Designing a minibinder against a ketosteroid isomerase-related protein

The target is a ketosteroid isomerase-related protein from Actinomycetes, possibly a single domain of it: MIRTSAATVHTYLTIVGTPGSDEDDLRGVLAPDVVYIEHPSPMSPHGRTHGREEMVAGFLAGKDLLKDQHVEVLQLVVDGDRVAAQSTWTGVVVHDVGALRAGTRLTAHMAGFFTVRDGLVTRHETYDCYEPFPLAPPRAS

The starting binder has 64 residues: GFSAFDFYYLLLADYFEKNKERLSKMSDEELDKVAEKLFEEIKKKYGVNKKKDFLEAFEIVKNQ

In silico complex, binder last:
Amino acid sequence: MIRTSAATVHTYLTIVGTPGSDEDDLRGVLAPDVVYIEHPSPMSPHGRTHGREEMVAGFLAGKDLLKDQHVEVLQLVVDGDRVAAQSTWTGVVVHDVGALRAGTRLTAHMAGFFTVRDGLVTRHETYDCYEPFPLAPPRAS
Amino acid sequence: GFSAFDFYYLLLADYFEKNKERLSKMSDEELDKVAEKLFEEIKKKYGVNKKKDFLEAFEIVKNQ
């Protein structure tokens, strides 16, 4: 049975914080031609666009750079194959990065817009609003 | 989340801020050598080996 659009997005969003999750779990909810669109944020001032392999690589890198990752899905709004999600992400930095100390908890409030086809995410467009942290880029104001 | 690109961006933004005067006097060729050296130092210190993400972040910070 093909999972619903809501179930697909909920699974996709929470994989990063699921104990024991791996790249196969993530690949299992991504279409081969998925497009990930990240709008500008303090750490990515021009935004970025990725395909499936870049998304998988980012997931794996996150496991090396962060611990105790968690996503809480607050609200899903569904219209057929389209989903809008309100969620929060938290993670604990494992390395010192400039003024950002290892052990610091980061929090992002996320608004995501998705297209799902056949139980797989084909598009994820995100607006990530980070709570303030000590290492803001000089031009983040 | 927090990607290898984000990690490099924050490190490089801090590095460029602290070394702004010295780096502003460098040619593109000199900056390429700085990038090579920094990538290897970061790889050795942190174990992060994502050269494409590093170079992309370096270009962005360099042009800020």

All structures and binding changes here are computational predictions, unconfirmed by measurement.

Problem: Is the interaction with the target likely to be reinforced by Phe5→His in the binder's first helix?

Solution: Yes, likely reinforced. Both rings lie against target Ser44 and Arg48, so the contacts alone do not explain the gain, though a smaller, polar ring may suit these polar neighbours. This design becomes the parent sequence, the best so far and the basis for further replacements.

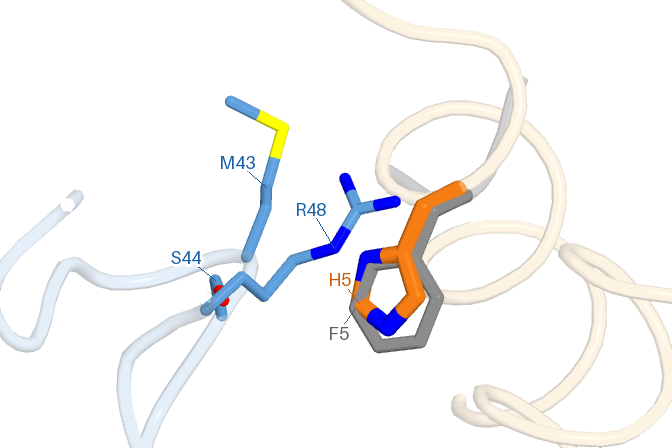
Phe5→His, with the old side chain gray, the new one orange, and target Met43, Ser44 and Arg48 blue. Each close-up shows one of several predicted models, with close polar atoms joined by dashes; some don't hold up in repeat predictions, and the text doesn't count them.

Problem: Is the Leu10→Ile variant, also altered in the first helix, predicted to be the better binder here?

Solution: No, predicted worse. Leucine nestles among target Met43, Val97, Leu100 and Leu135, while isoleucine misses Leu100, which binder Phe2 now touches. Branching closer to the backbone may fit this hydrophobic patch less well. Leu10 stays.

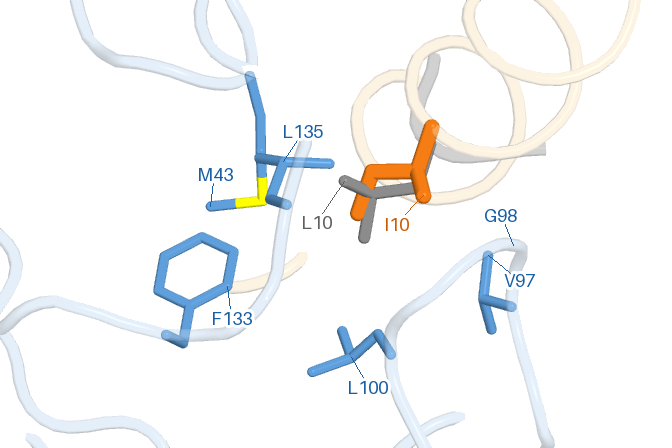
Leu10→Ile beside target Met43, Val97, Leu100 and Leu135.

Problem: If Gly1→Arg were the only difference from the parent sequence, would binding remain the same?

Solution: No, it is predicted to increase. At the binder's N-terminus, glycine offers only a backbone hydrogen bond to target Tyr130. Arginine rests against target Trp89, Met110 and Asp128 and forms a salt bridge with Asp128, while binder Phe2 takes over the backbone bond. Either packing or charge could be responsible. Arg1 is kept.

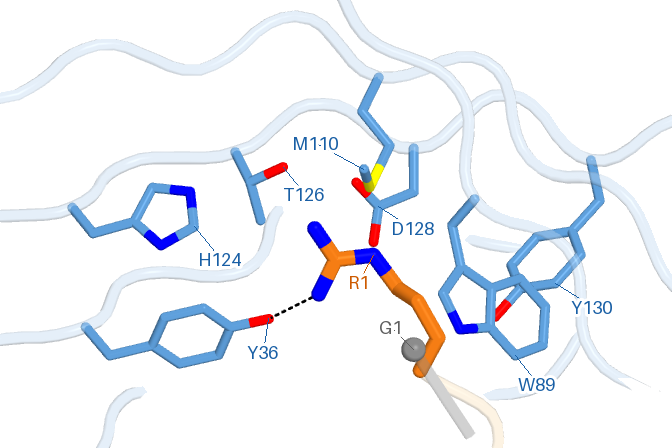
Gly1→Arg with target Trp89, Met110, Asp128 and Tyr130.

Problem: Is the interaction likely to be reinforced by Ser3→Phe + Leu10→Trp?

Solution: No, likely severely undermined. In the parent sequence, loop residue Ser3 hydrogen-bonds to target Arg48, and Leu10 meets target Met43, Val97, Phe133 and Leu135. The variant cannot be placed reliably on the target, so its contacts are unknown. Crowding by the large rings is plausible, but neither can be blamed alone. Both are dropped.

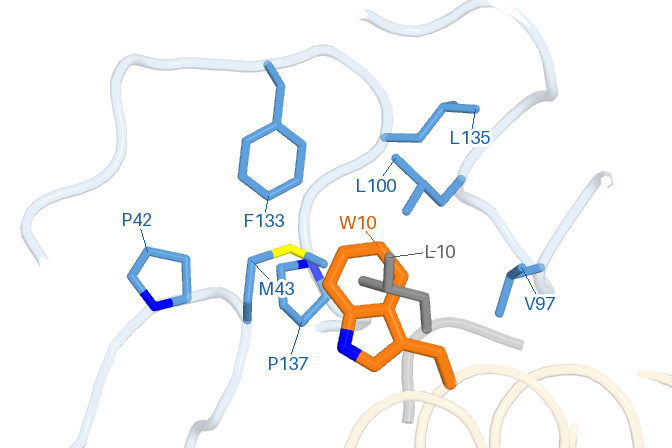
Leu10→Trp with target Met43, Val97, Phe133 and Leu135.

Problem: Is the Lys50→Met variant predicted to be the better binder here?

Solution: Yes, predicted better. From the loop before the binder's third helix, lysine only grazes target Ala61. Methionine settles onto Ala57 and Gly58 of a target helix, where such small residues probably leave room for a flexible, uncharged side chain. Met50 joins the parent sequence.

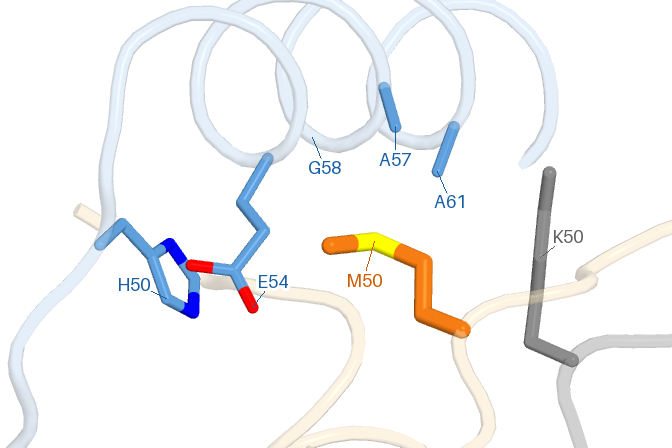
Lys50→Met near target Ala57, Gly58 and Ala61.

Problem: If His5→Met were the only difference from the parent sequence, would binding remain the same?

Solution: No, it is expected to decrease. Both residues touch target Ser44 and Arg48, but histidine now also hydrogen-bonds to the backbone of target Met43. A methionine side chain cannot supply that bond, which may explain the loss despite new contacts elsewhere. His5 remains.

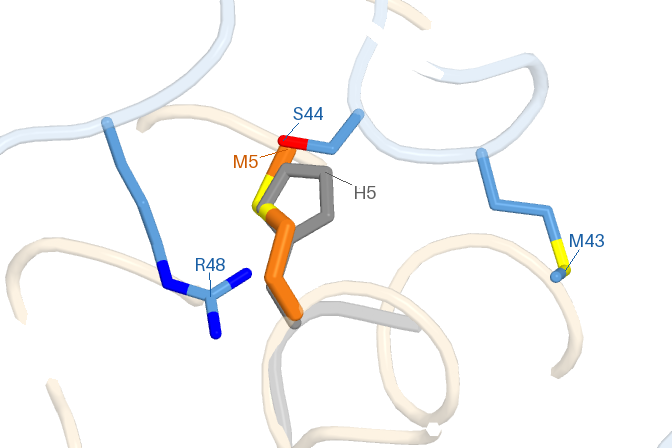
His5→Met beside target Met43, Ser44 and Arg48.

Problem: Is the interaction likely to be reinforced by Leu10→Tyr?

Solution: No, likely greatly undermined. Tyrosine still reaches target Met43, Val97 and Leu100, and trades Leu135 for Phe133. That exchange hardly explains so large a loss, although a rigid ring with a polar tip may fit the patch poorly. Leucine is retained.

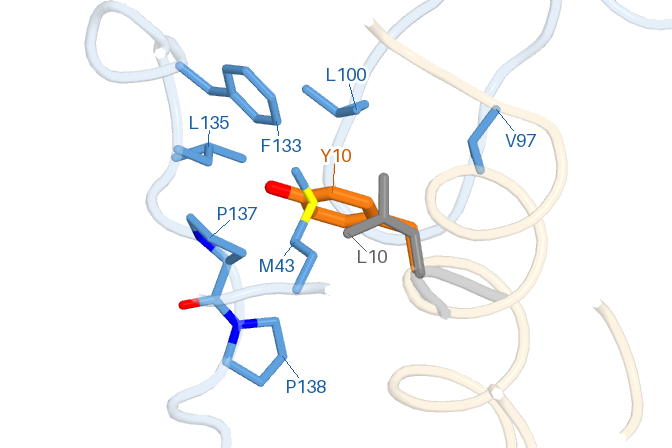
Leu10→Tyr among target Met43, Val97, Leu100 and Phe133.

Problem: Is the Leu10→Glu variant predicted to be the better binder here?

Solution: No, predicted far worse. Glutamate gives up leucine's contacts with target Met43, Val97, Leu100 and Leu135 and touches only Phe133. The cost of burying a charge among nonpolar residues is a likely cause. The parent sequence stands.

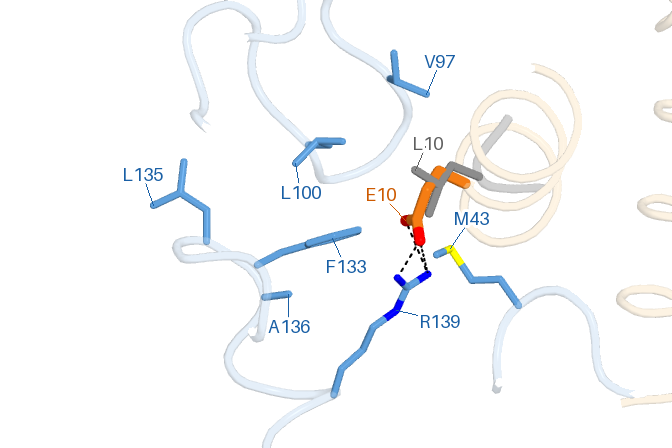
Leu10→Glu with target Met43, Val97, Leu100 and Phe133.

Problem: If Arg1→Met were the only difference from the parent sequence, would binding remain the same?

Solution: Yes, it is predicted to stay about the same. In the current parent sequence, Arg1 lies against target Val16 and Trp89, with backbone hydrogen bonds to Asp128 and Tyr130. Methionine reproduces all of this, suggesting that a long side chain matters more here than a positive charge. Arg1 stays.

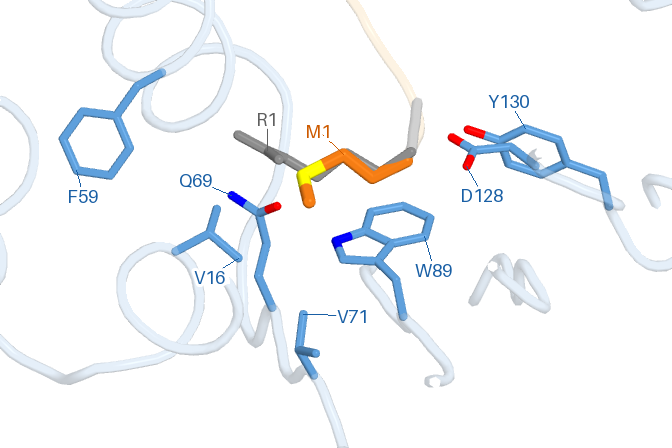
Arg1→Met with target Val16, Trp89, Asp128 and Tyr130.

Problem: Is the interaction likely to be reinforced by Ala4→His, at the start of the binder's first helix?

Solution: No, likely undermined. Alanine merely brushes target Ala61 and Leu65, whereas histidine presses against them and the binder shifts. Binder Arg1 gains a salt bridge with target Asp128 but loses its backbone bonds to Asp128 and Tyr130. The extra bulk may push the binder out of a better seat, and Ala4 is retained.

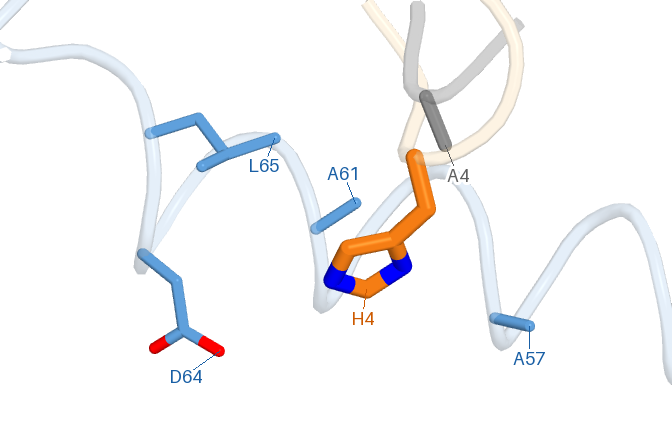
Ala4→His near target Ala61 and Leu65.

Problem: Is the Asp14→Gln + Glu17→Val variant predicted to be the better binder here?

Solution: No, predicted comparable. Both positions lie farther along the binder's first helix. Glutamine keeps aspartate's contact with target Gly98, adds a hydrogen bond to its backbone and reaches Pro137. Valine loses glutamate's faint contact with target Pro137 and Arg139. The effects may be small or may cancel, and neither replacement is adopted.

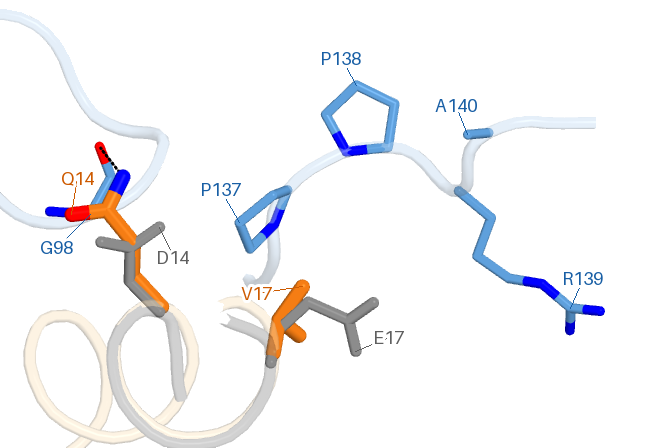
Asp14→Gln + Glu17→Val with target Gly98, Pro137 and Arg139.

Problem: If Leu10→Asn were the only difference from the parent sequence, would binding remain the same?

Solution: No, it is predicted to fall sharply. Asparagine keeps target Val97 but loses Met43, Leu100 and Leu135. It branches as leucine does but is smaller and polar, which suggests that the patch needs nonpolar surface. Leu10 stays.

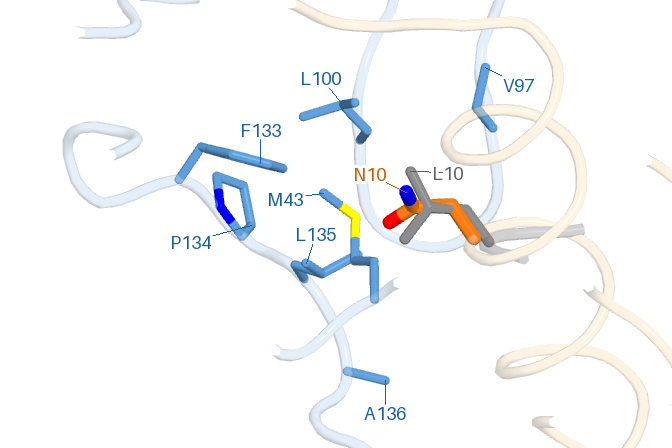
Leu10→Asn beside target Met43, Val97, Leu100 and Leu135.

Problem: Is the interaction likely to be reinforced by Arg1→Gly + His5→Leu?

Solution: No, likely strongly undermined. Glycine keeps the backbone bond to target Tyr130 but loses the one to Asp128, along with the packing against Val16 and Trp89. Leucine still touches target Ser44 and Arg48 but lacks histidine's bond to Met43. Both losses fit earlier designs, though their shares cannot be separated. Neither replacement is kept.

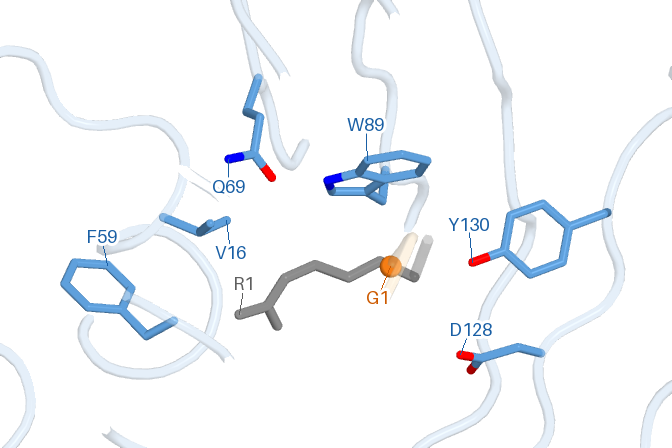
Arg1→Gly with target Val16, Trp89, Asp128 and Tyr130.

Problem: Is the Asp6→Met + Lys52→Glu variant predicted to be the better binder here?

Solution: Yes, predicted better. In the binder's first helix, Asp6 touches only target Met43, while methionine also reaches Tyr130 and Phe133. In the third helix, glutamate forfeits lysine's salt bridge with target Glu54 and only skims Arg48. The binder shifts, bringing its Phe2 and Tyr46 against target Leu65. Added hydrophobic packing may outweigh the lost bridge, but neither replacement is tested alone. Both are carried forward.

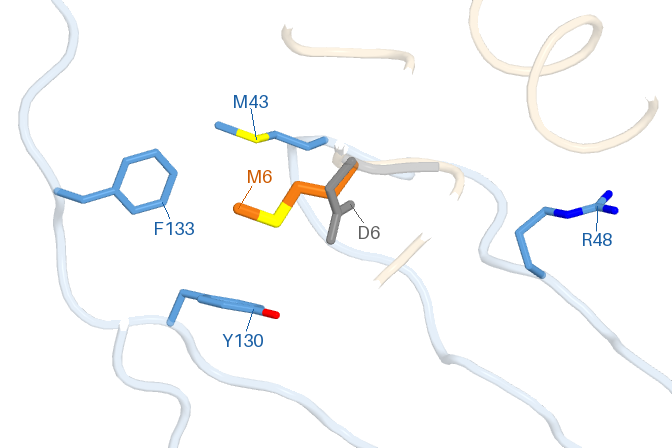
Asp6→Met among target Met43, Tyr130 and Phe133.

Problem: If Met6→Val + Ile60→Leu were the only differences from the parent sequence, would binding remain the same?

Solution: No, it is expected to drop steeply. Valine keeps target Met43 and Phe133 but falls short of Tyr130. In the binder's third helix, leucine keeps target Pro45 but loses His46. Either lost contact could matter, as could valine's weaker tendency to form helices. Met6 and Ile60 remain.

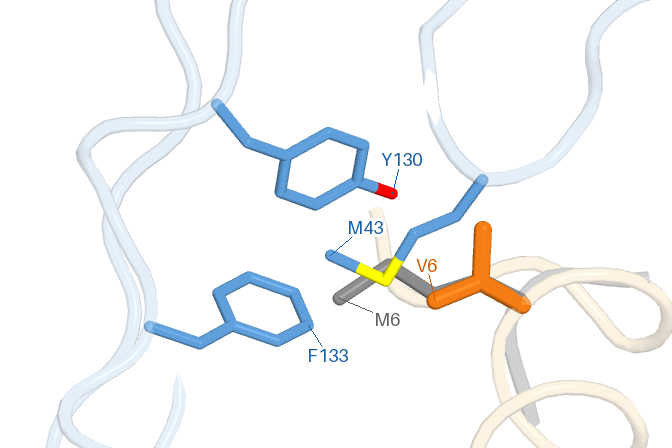
Met6→Val with target Met43, Tyr130 and Phe133.

Problem: Is the interaction likely to be reinforced by Phe2→Ala in the binder's N-terminal loop?

Solution: No, likely greatly undermined. The phenyl ring covers Gly58, Ala61, Gly62 and Leu65 on a target helix. Alanine instead touches target Trp89 and makes a backbone bond to Tyr130, while binder Tyr46 loses its bond to the backbone of target Asp96. A methyl group is probably too small to cover the helix face. Phe2 is retained.

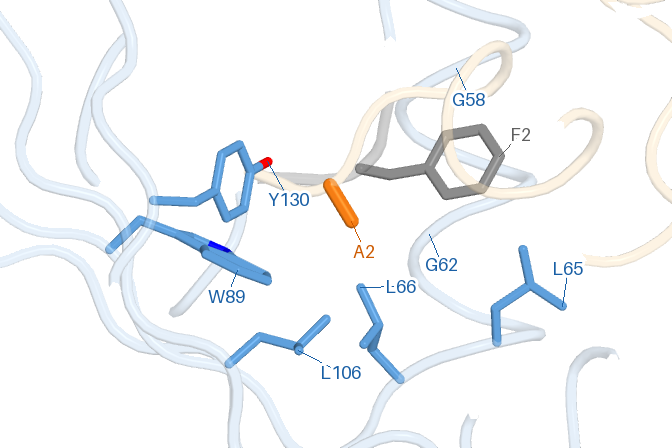
Phe2→Ala near target Gly58, Gly62, Leu65, Trp89 and Tyr130.

Problem: Is the Phe7→Pro variant predicted to be the better binder here?

Solution: No, predicted far worse. Both residues touch target Leu65 and Val97, but proline is smaller and lacks a backbone amide hydrogen, so it may distort the binder's first helix. Consistent with this, binder His5 loses its bond to target Met43, and binder Arg1 trades its backbone bond to target Tyr130 for bonds to Tyr36 and Glu38. Phe7 stays.

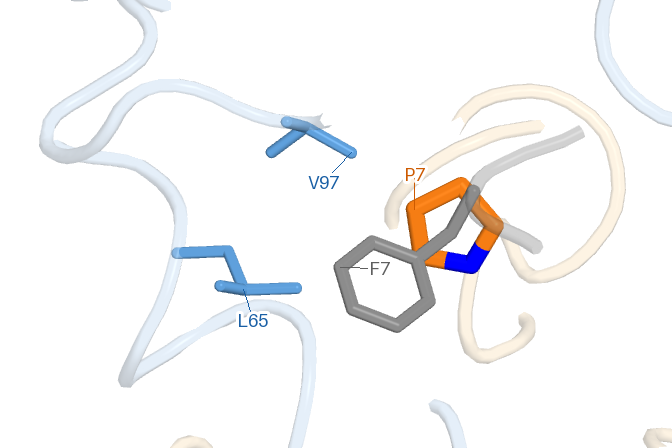
Phe7→Pro beside target Leu65 and Val97.

The best design overall carries Gly1→Arg + Phe5→His + Asp6→Met + Lys50→Met + Lys52→Glu. It is predicted to bind far better than the start, with a confidently modelled interface. Its sequence is: RFSAHMFYYLLLADYFEKNKERLSKMSDEELDKVAEKLFEEIKKKYGVNMKEDFLEAFEIVKNQ

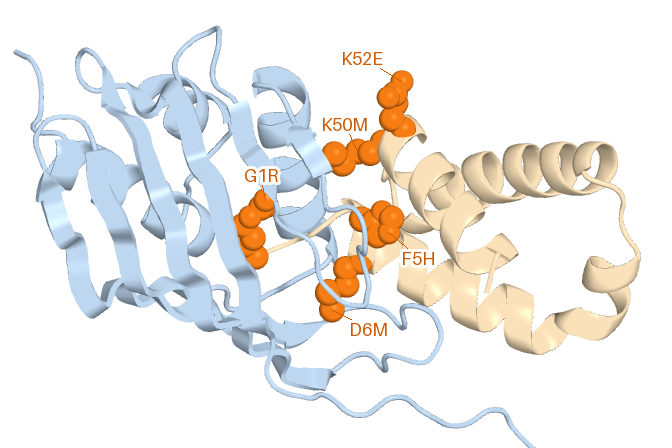
The final complex, with the target pale blue, the binder pale orange and side chains that differ from the start as orange spheres.

Against this target, the predictions favor an interface carried mainly by the binder's N-terminus and first helix. They favor a long side chain at position 1 against target Trp89, with no evident need for charge, and phenylalanine at position 2 across the target helix from Gly58 to Leu65. At position 5 they prefer histidine, which can hydrogen-bond to the backbone of target Met43. At position 10, leucine suits target Met43, Val97 and Leu100 better than any alternative tried.

They also favor methionine at binder position 50, over target Ala57 and Gly58. Methionine at position 6 looks useful for reaching target Tyr130 and Phe133, although that evidence comes only from paired replacements.

The predictions argue against polar, charged, aromatic or beta-branched residues at binder position 10, stripping down the side chains at 1 or 2, nonpolar residues at 5, a residue as bulky as histidine at 4, and proline at 7.